# Interface substitutions in a minibinder designed against TATA-box binding protein

Target, TATA-box binding protein from Pentapetalae: MEELYYSSLYGGRVSYQRVETQNITQTVNIVASCDVKFNIKLERLAAAAISHGVVVYEPELFPGLVVWMKQPKIVLLIFASGKMVIAGAKVRDETYTAFANIYPVLKKIQQ

Starting minibinder, 91 residues: MKLSKEEAKEAAKQLLDGGIKAVRGELSEDLVKAIVNRMQLLRDLGSEEFMEKKEYVLNMADKAKSEEEVEKARKLGYKEIDEFIDKKFNQ

In silico complex, binder last:
Amino acid sequence: MEELYYSSLYGGRVSYQRVETQNITQTVNIVASCDVKFNIKLERLAAAAISHGVVVYEPELFPGLVVWMKQPKIVLLIFASGKMVIAGAKVRDETYTAFANIYPVLKKIQQ
Amino acid sequence: MKLSKEEAKEAAKQLLDGGIKAVRGELSEDLVKAIVNRMQLLRDLGSEEFMEKKEYVLNMADKAKSEEEVEKARKLGYKEIDEFIDKKFNQ
Repeated sequence: MEELYYSSLYGGRVSYQRVETQNITQTVNIVASCDVKFNIKLERLAAAAISHGVVVYEPELFPGLVVWMKQPKIVLLIFASGKMVIAGAKVRDETYTAFANIYPVLKKIQQ
Repeated sequence: MKLSKEEAKEAAKQLLDGGIKAVRGELSEDLVKAIVNRMQLLRDLGSEEFMEKKEYVLNMADKAKSEEEVEKARKLGYKEIDEFIDKKFNQ
């Protein structure tokens, strides 16, 4: 596992996790983190994010909310602090697309 | 689904370990699947008390400056899990 990048998009970092294979040019799991710098009401997000995919939120067991986004096929783990982790991308653009898809929802819930 | 006391402790520790990795930026799709699976196994044990203890430990791990501090957080969390599960199963 290797951390290759630092991204300032909304104060976040982009890390690469490379799976060592015979084909070393292949990146099979890209992990990014970011901080939107505002608090997120996870209960409202759980309801609002259903249109993007499968949502898992069990606040009595785990402080994060999981979105299995359908398009792109990406998992997001989102915390009430505004920090999140975006994982499962095969190319960096999928990470940014997943963020671009969820960010308007986060801004709307903020209001 | 009914877990034995030992199974519940193991699942809760695995969930804590996943949370520690997540707050330290070491997440993967497989790790998220493991977190979700453990939440499903533990769904009948959830409570504000369970979450409060987990959040404290996760904050320690998030702010840790060394692997020694991460290990200290993990040990605390394991102890709290053992105590909570013992208490829950003795009711």

The target site comprised a largely hydrophobic β-sheet face, including Val66, Trp68, Val75, Leu77 and Val85, and a loop running from Glu58 to Pro63. The binder's helix 2 lay across both regions. The loop preceding that helix met the sheet, while the following loop and helix 3 met the target loop.

All structures and binding effects were model predictions, untested by experiment. Each round modified the best design so far, termed the incumbent.

## Helix 2 and its flanking segments

Round 1 changed binder glycine 46 to threonine and glutamate 55 to leucine. Gly46, in the loop after helix 2, had grazed target Glu60 and Leu61, and Glu55, in helix 3, had rested on target Pro63. The pair was predicted to be deleterious and was discarded. No reliable binding geometry emerged, and neither substitution could be singled out.

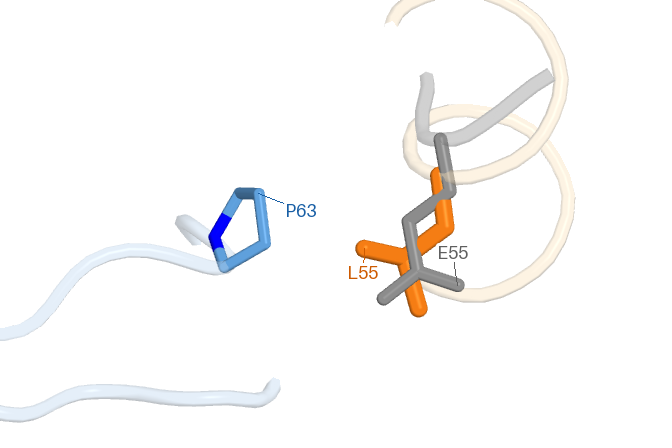
Glutamate 55 to leucine beside target Pro63, with the old side chain in gray, the new one in orange and the target in blue. Each close-up shows one of several predicted models, with close polar atoms joined by dashes; the text goes by what most predictions agree on, which may be fewer bonds.

Round 2 changed glutamate 29 to leucine and glycine 46 to alanine. Binder Glu29, in helix 2, had lain against target Trp68, while Gly46 had only skimmed the target loop. Predicted affinity increased, and both substitutions were carried forward. Leu29 met target Val75 and Gly88, and Ala46 settled against target Glu60 and Leu61. Added nonpolar contact at either position may have outweighed a new, presumably repulsive approach of binder Glu48 to target Glu60.

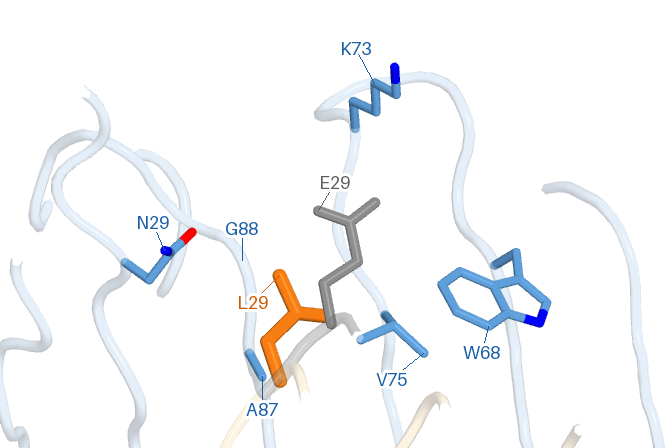
Glutamate 29 to leucine, with target Asn29, Trp68, Lys73, Val75, Ala87 and Gly88.

Round 3 changed glycine 25 to methionine in the loop before helix 2, where the glycine had made no consistent target contact. The variant scored far above the incumbent and replaced it. Met25 lay across target Val31, Ala32 and Ser33, while binder Leu27 gained a backbone hydrogen bond to target Asn29 and left target Leu77. The long, flexible side chain probably helped by covering sheet surface that glycine could not reach.

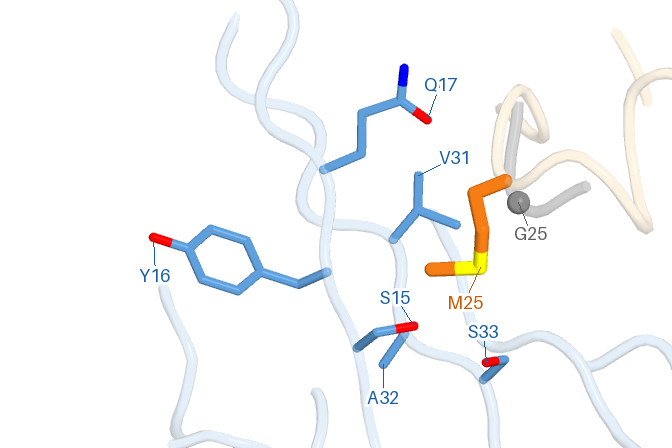
Glycine 25 to methionine near target Val31, Ala32 and Ser33, with the old binder superimposed on the new pose.

## The binder's interface loops

Round 4 changed methionine 51 to lysine. This binder loop residue had contacted target Glu60, Leu61, Phe62 and Pro63. Predicted affinity decreased. Lys51 touched only Pro59 and Glu60, and the binder shifted, altering the contacts of Met25 and breaking the Leu27 hydrogen bond. A charged side chain was probably ill suited to the nonpolar surface from Leu61 to Pro63.

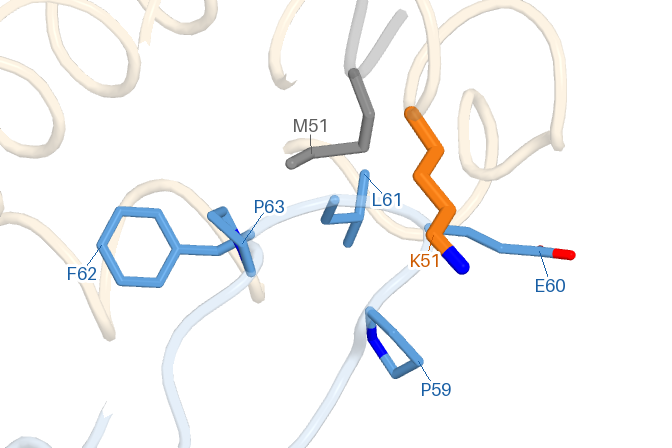
Methionine 51 to lysine, with target residues Pro59 through Pro63.

In round 5, the substitution was methionine 25 to glutamine, at the position covering target Val31, Ala32 and Ser33. It was predicted to be deleterious. Gln25 kept only Ser33, and the Leu27 hydrogen bond was lost. Because glutamine is similar in length but polar, the result suggested that methionine's hydrophobicity mattered as well as its reach.

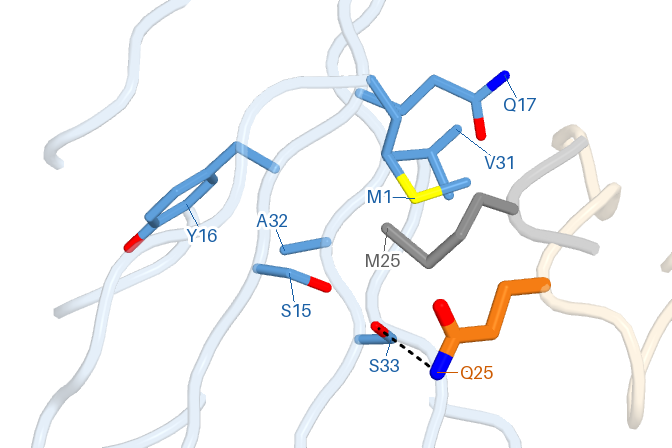
Methionine 25 to glutamine, with target residues including Val31, Ala32 and Ser33.

Round 6 changed methionine 51 to leucine, where the incumbent spanned target Glu60 to Pro63. The variant scored far below the incumbent. Leu51 touched Pro59, Glu60, Phe62 and Pro63 but missed Leu61, and contacts were also lost at binder Met25 and Leu27. A shorter, branched side chain may have followed the target loop less well, although the local change seemed small for so large an effect.

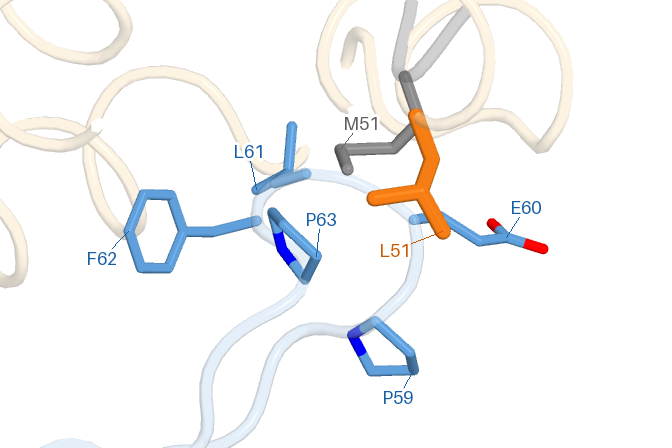
Methionine 51 to leucine, with target residues Pro59 through Pro63.

Round 7 changed serine 47 to tyrosine. The backbone of this binder loop residue had been hydrogen-bonded to that of target Glu60. Predicted affinity decreased sharply, and the binder could not be placed with confidence. The bulky ring may have been incompatible with the close approach that such a bond requires.

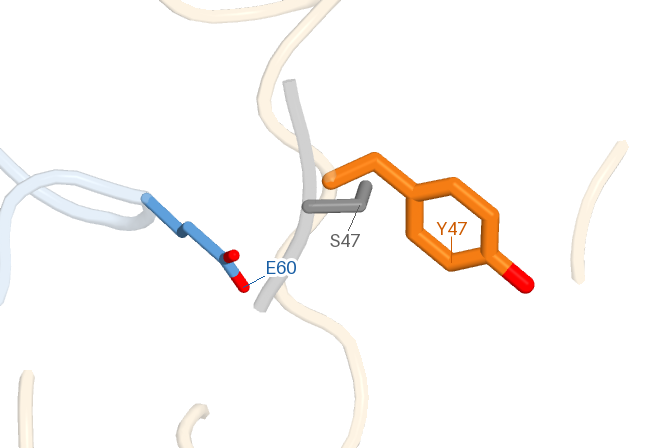
Serine 47 to tyrosine, with target Glu60.

## The target-facing sides of helices 2 and 3

Round 8 changed valine 32 to tyrosine in helix 2, where the valine had nestled against target Val66, Trp68 and Val75. The substitution was predicted to be strongly deleterious. Tyr32 reached target Val75, Leu76, Leu77, Val85 and Ala87 and hydrogen-bonded to the Val85 backbone, but gave up Val66 and Trp68. Despite its wider contacts, the ring was probably too large for the helix to sit snugly on the sheet.

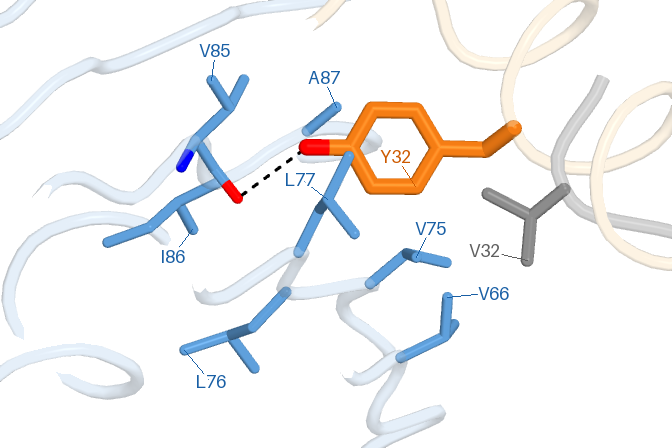
Valine 32 to tyrosine, with target residues including Val66, Val75, Leu77 and Val85.

Round 9 changed glutamate 55 to methionine, at a helix 3 position that now only brushed target Pro63. A large decrease in predicted affinity followed. Met55 made fuller contact with Pro63, while binder Met25 left target Val31 and Ala32 and the Leu27 hydrogen bond disappeared. The local contacts did not explain the decrease.

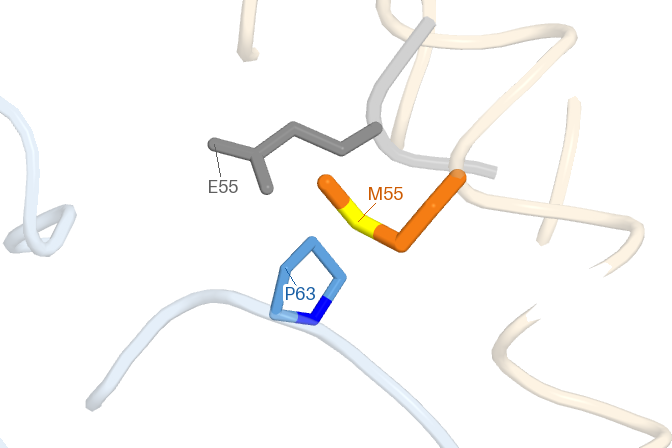
Glutamate 55 to methionine, with target Pro63.

Round 10 combined arginine 43 to isoleucine, in helix 2, with aspartate 62 to threonine, in helix 3. Binder Arg43 had made marginal contact with target Leu61, and binder Asp62 had formed a salt bridge with target Lys83. The pair scored far below the incumbent and gave no dependable pose. Removing the salt bridge's acidic partner was a plausible cause, but that change was not tested alone.

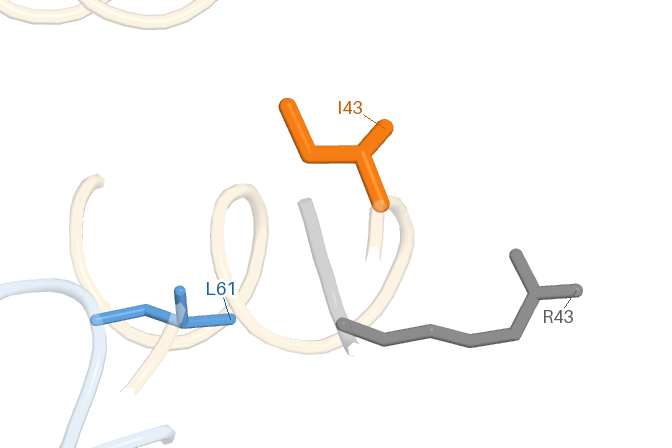
Arginine 43 to isoleucine near target Leu61, with the variant superimposed on the earlier design's pose.

Round 11 changed glutamate 55 to aspartate, shortening the side chain that grazed target Pro63. This was predicted to be deleterious. Asp55 touched Pro63 just as lightly, and the distant losses of round 9 recurred. Neither retained charge nor added hydrophobicity had thus replaced glutamate, whose combination of polarity and helix propensity may have supported helix 3.

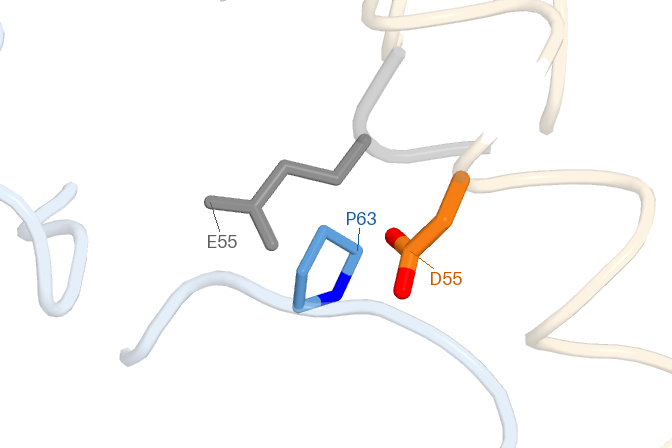
Glutamate 55 to aspartate, with target Pro63.

## Contacts across the target sheet and loop

Round 12 changed leucine 27 to alanine. This binder loop residue had contacted target Val85 and Ala87 and made the backbone hydrogen bond to target Asn29. The substitution was predicted to be beneficial and was carried forward. Ala27 kept only Val85, but binder Ala22, Leu29 and Val32 gained contacts with target Phe79, Ala87 and Leu77, respectively. The smaller residue may have let the neighboring helices settle onto the sheet. The hydrogen bond and the Met25 contacts with Val31 and Ala32 were lost here too, so their loss alone was unlikely to explain the earlier decreases.

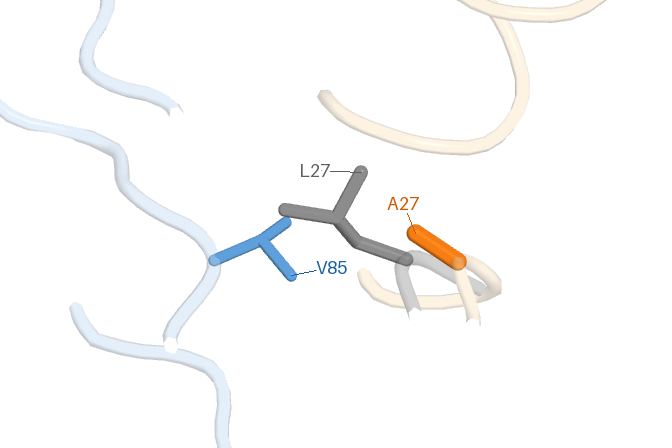
Leucine 27 to alanine near target Val85, with the old binder superimposed on the new pose.

Round 13 changed alanine 46 to lysine, where the alanine had rested on target Glu60 and Leu61. The variant scored below the incumbent. Lys46 kept those contacts and added a salt bridge to target Glu58, but binder Phe50 parted from target Leu61. The new ion pair may not have repaid the cost of fitting a long side chain into this loop.

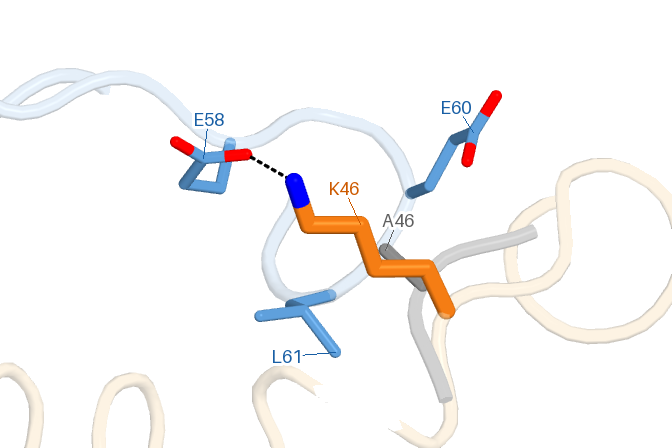
Alanine 46 to lysine, with target Glu58, Glu60 and Leu61.

Round 14 changed lysine 33 to alanine and isoleucine 35 to leucine, at helix 2 positions touching target Trp68 and Phe62, respectively. Predicted affinity decreased. Both new residues kept those partners, but binder Leu15, Ala22 and Leu29 lost their respective contacts with target Phe62, Phe79 and Ala87. Either substitution could have disturbed the surrounding packing.

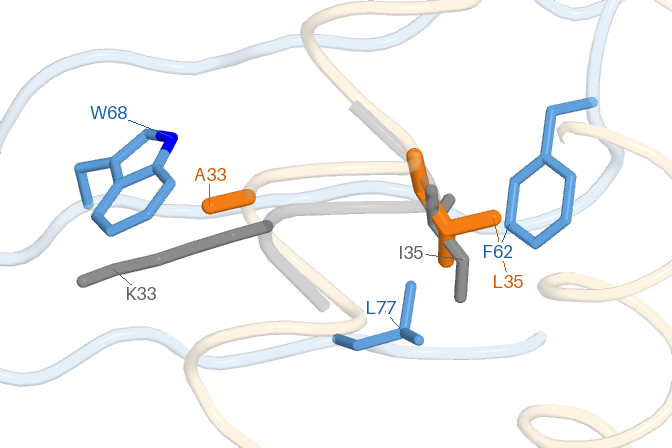
Lysine 33 to alanine and isoleucine 35 to leucine, with target Phe62, Trp68 and Leu77.

Round 15 paired leucine 15 to valine with alanine 46 to leucine. Binder Leu15, in helix 1, had abutted target Phe62, and Ala46 had met target Glu60 and Leu61. The combination was predicted to be strongly deleterious and yielded no reliable complex. Reduced reach at position 15, crowding at position 46, or both may have been responsible.

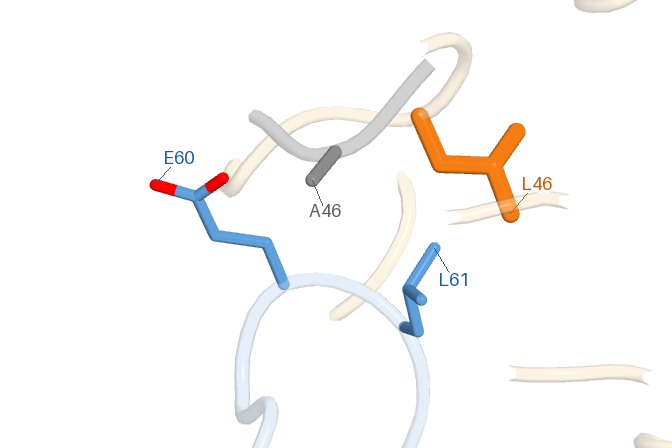
Alanine 46 to leucine, with target Glu60 and Leu61.

Round 16 changed methionine 51 to phenylalanine, where the methionine now contacted the whole target stretch from Pro59 to Pro63. The variant scored below the incumbent. Phe51 retained every partner except Leu61, which lysine and leucine had also missed. Methionine's flexible, unbranched, nonpolar chain therefore appeared to fit this loop best among those tried.

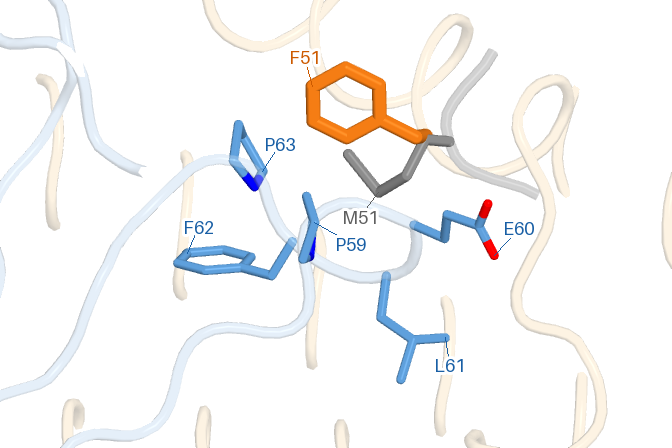
Methionine 51 to phenylalanine, with target residues Pro59 through Pro63.

## The interface as a whole

The best design, from round 12, combined glycine 25 to methionine, leucine 27 to alanine, glutamate 29 to leucine and glycine 46 to alanine. It scored far above the starting design, and its interface was predicted with confidence.

Final sequence: MKLSKEEAKEAAKQLLDGGIKAVRMEASLDLVKAIVNRMQLLRDLASEEFMEKKEYVLNMADKAKSEEEVEKARKLGYKEIDEFIDKKFNQ

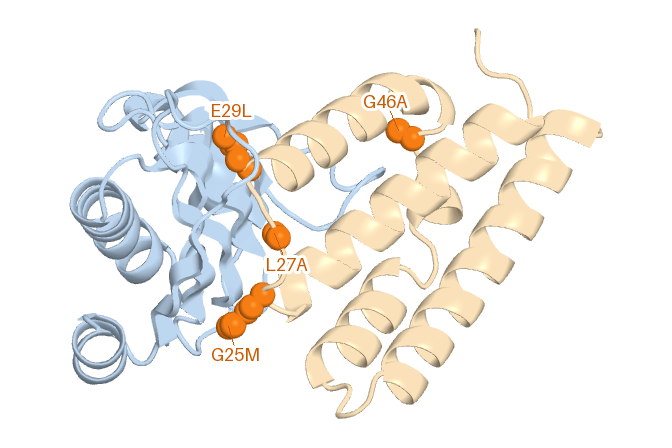
The final complex, with the target in pale blue, the binder in pale orange and side chains that differ from the start as orange spheres.

On the target sheet, the predictions favored nonpolar binder side chains of suitable size: methionine at 25 near target Ser33, alanine at 27 over Val85, and a compact valine at 32 against Val66, Val75 and Leu77. Binder Leu29 fitted this pattern, although it was introduced only together with Ala46.

At the target loop, they favored a flexible methionine at binder position 51 and small residues at 46 and 47, with the backbone of 47 bonded to target Glu60. Binder Leu15 and Ile35 against target Phe62, and binder Asp62 opposite target Lys83, also appeared worth keeping, on the evidence of paired substitutions alone.

The predictions disfavored bulky residues at binder positions 32, 46 and 47, a polar replacement for Met25, and every tested replacement for Met51 or Glu55. An added hydrogen bond or salt bridge did not raise predicted affinity in the variants where a much larger residue at 32 or 46 displaced existing hydrophobic contacts.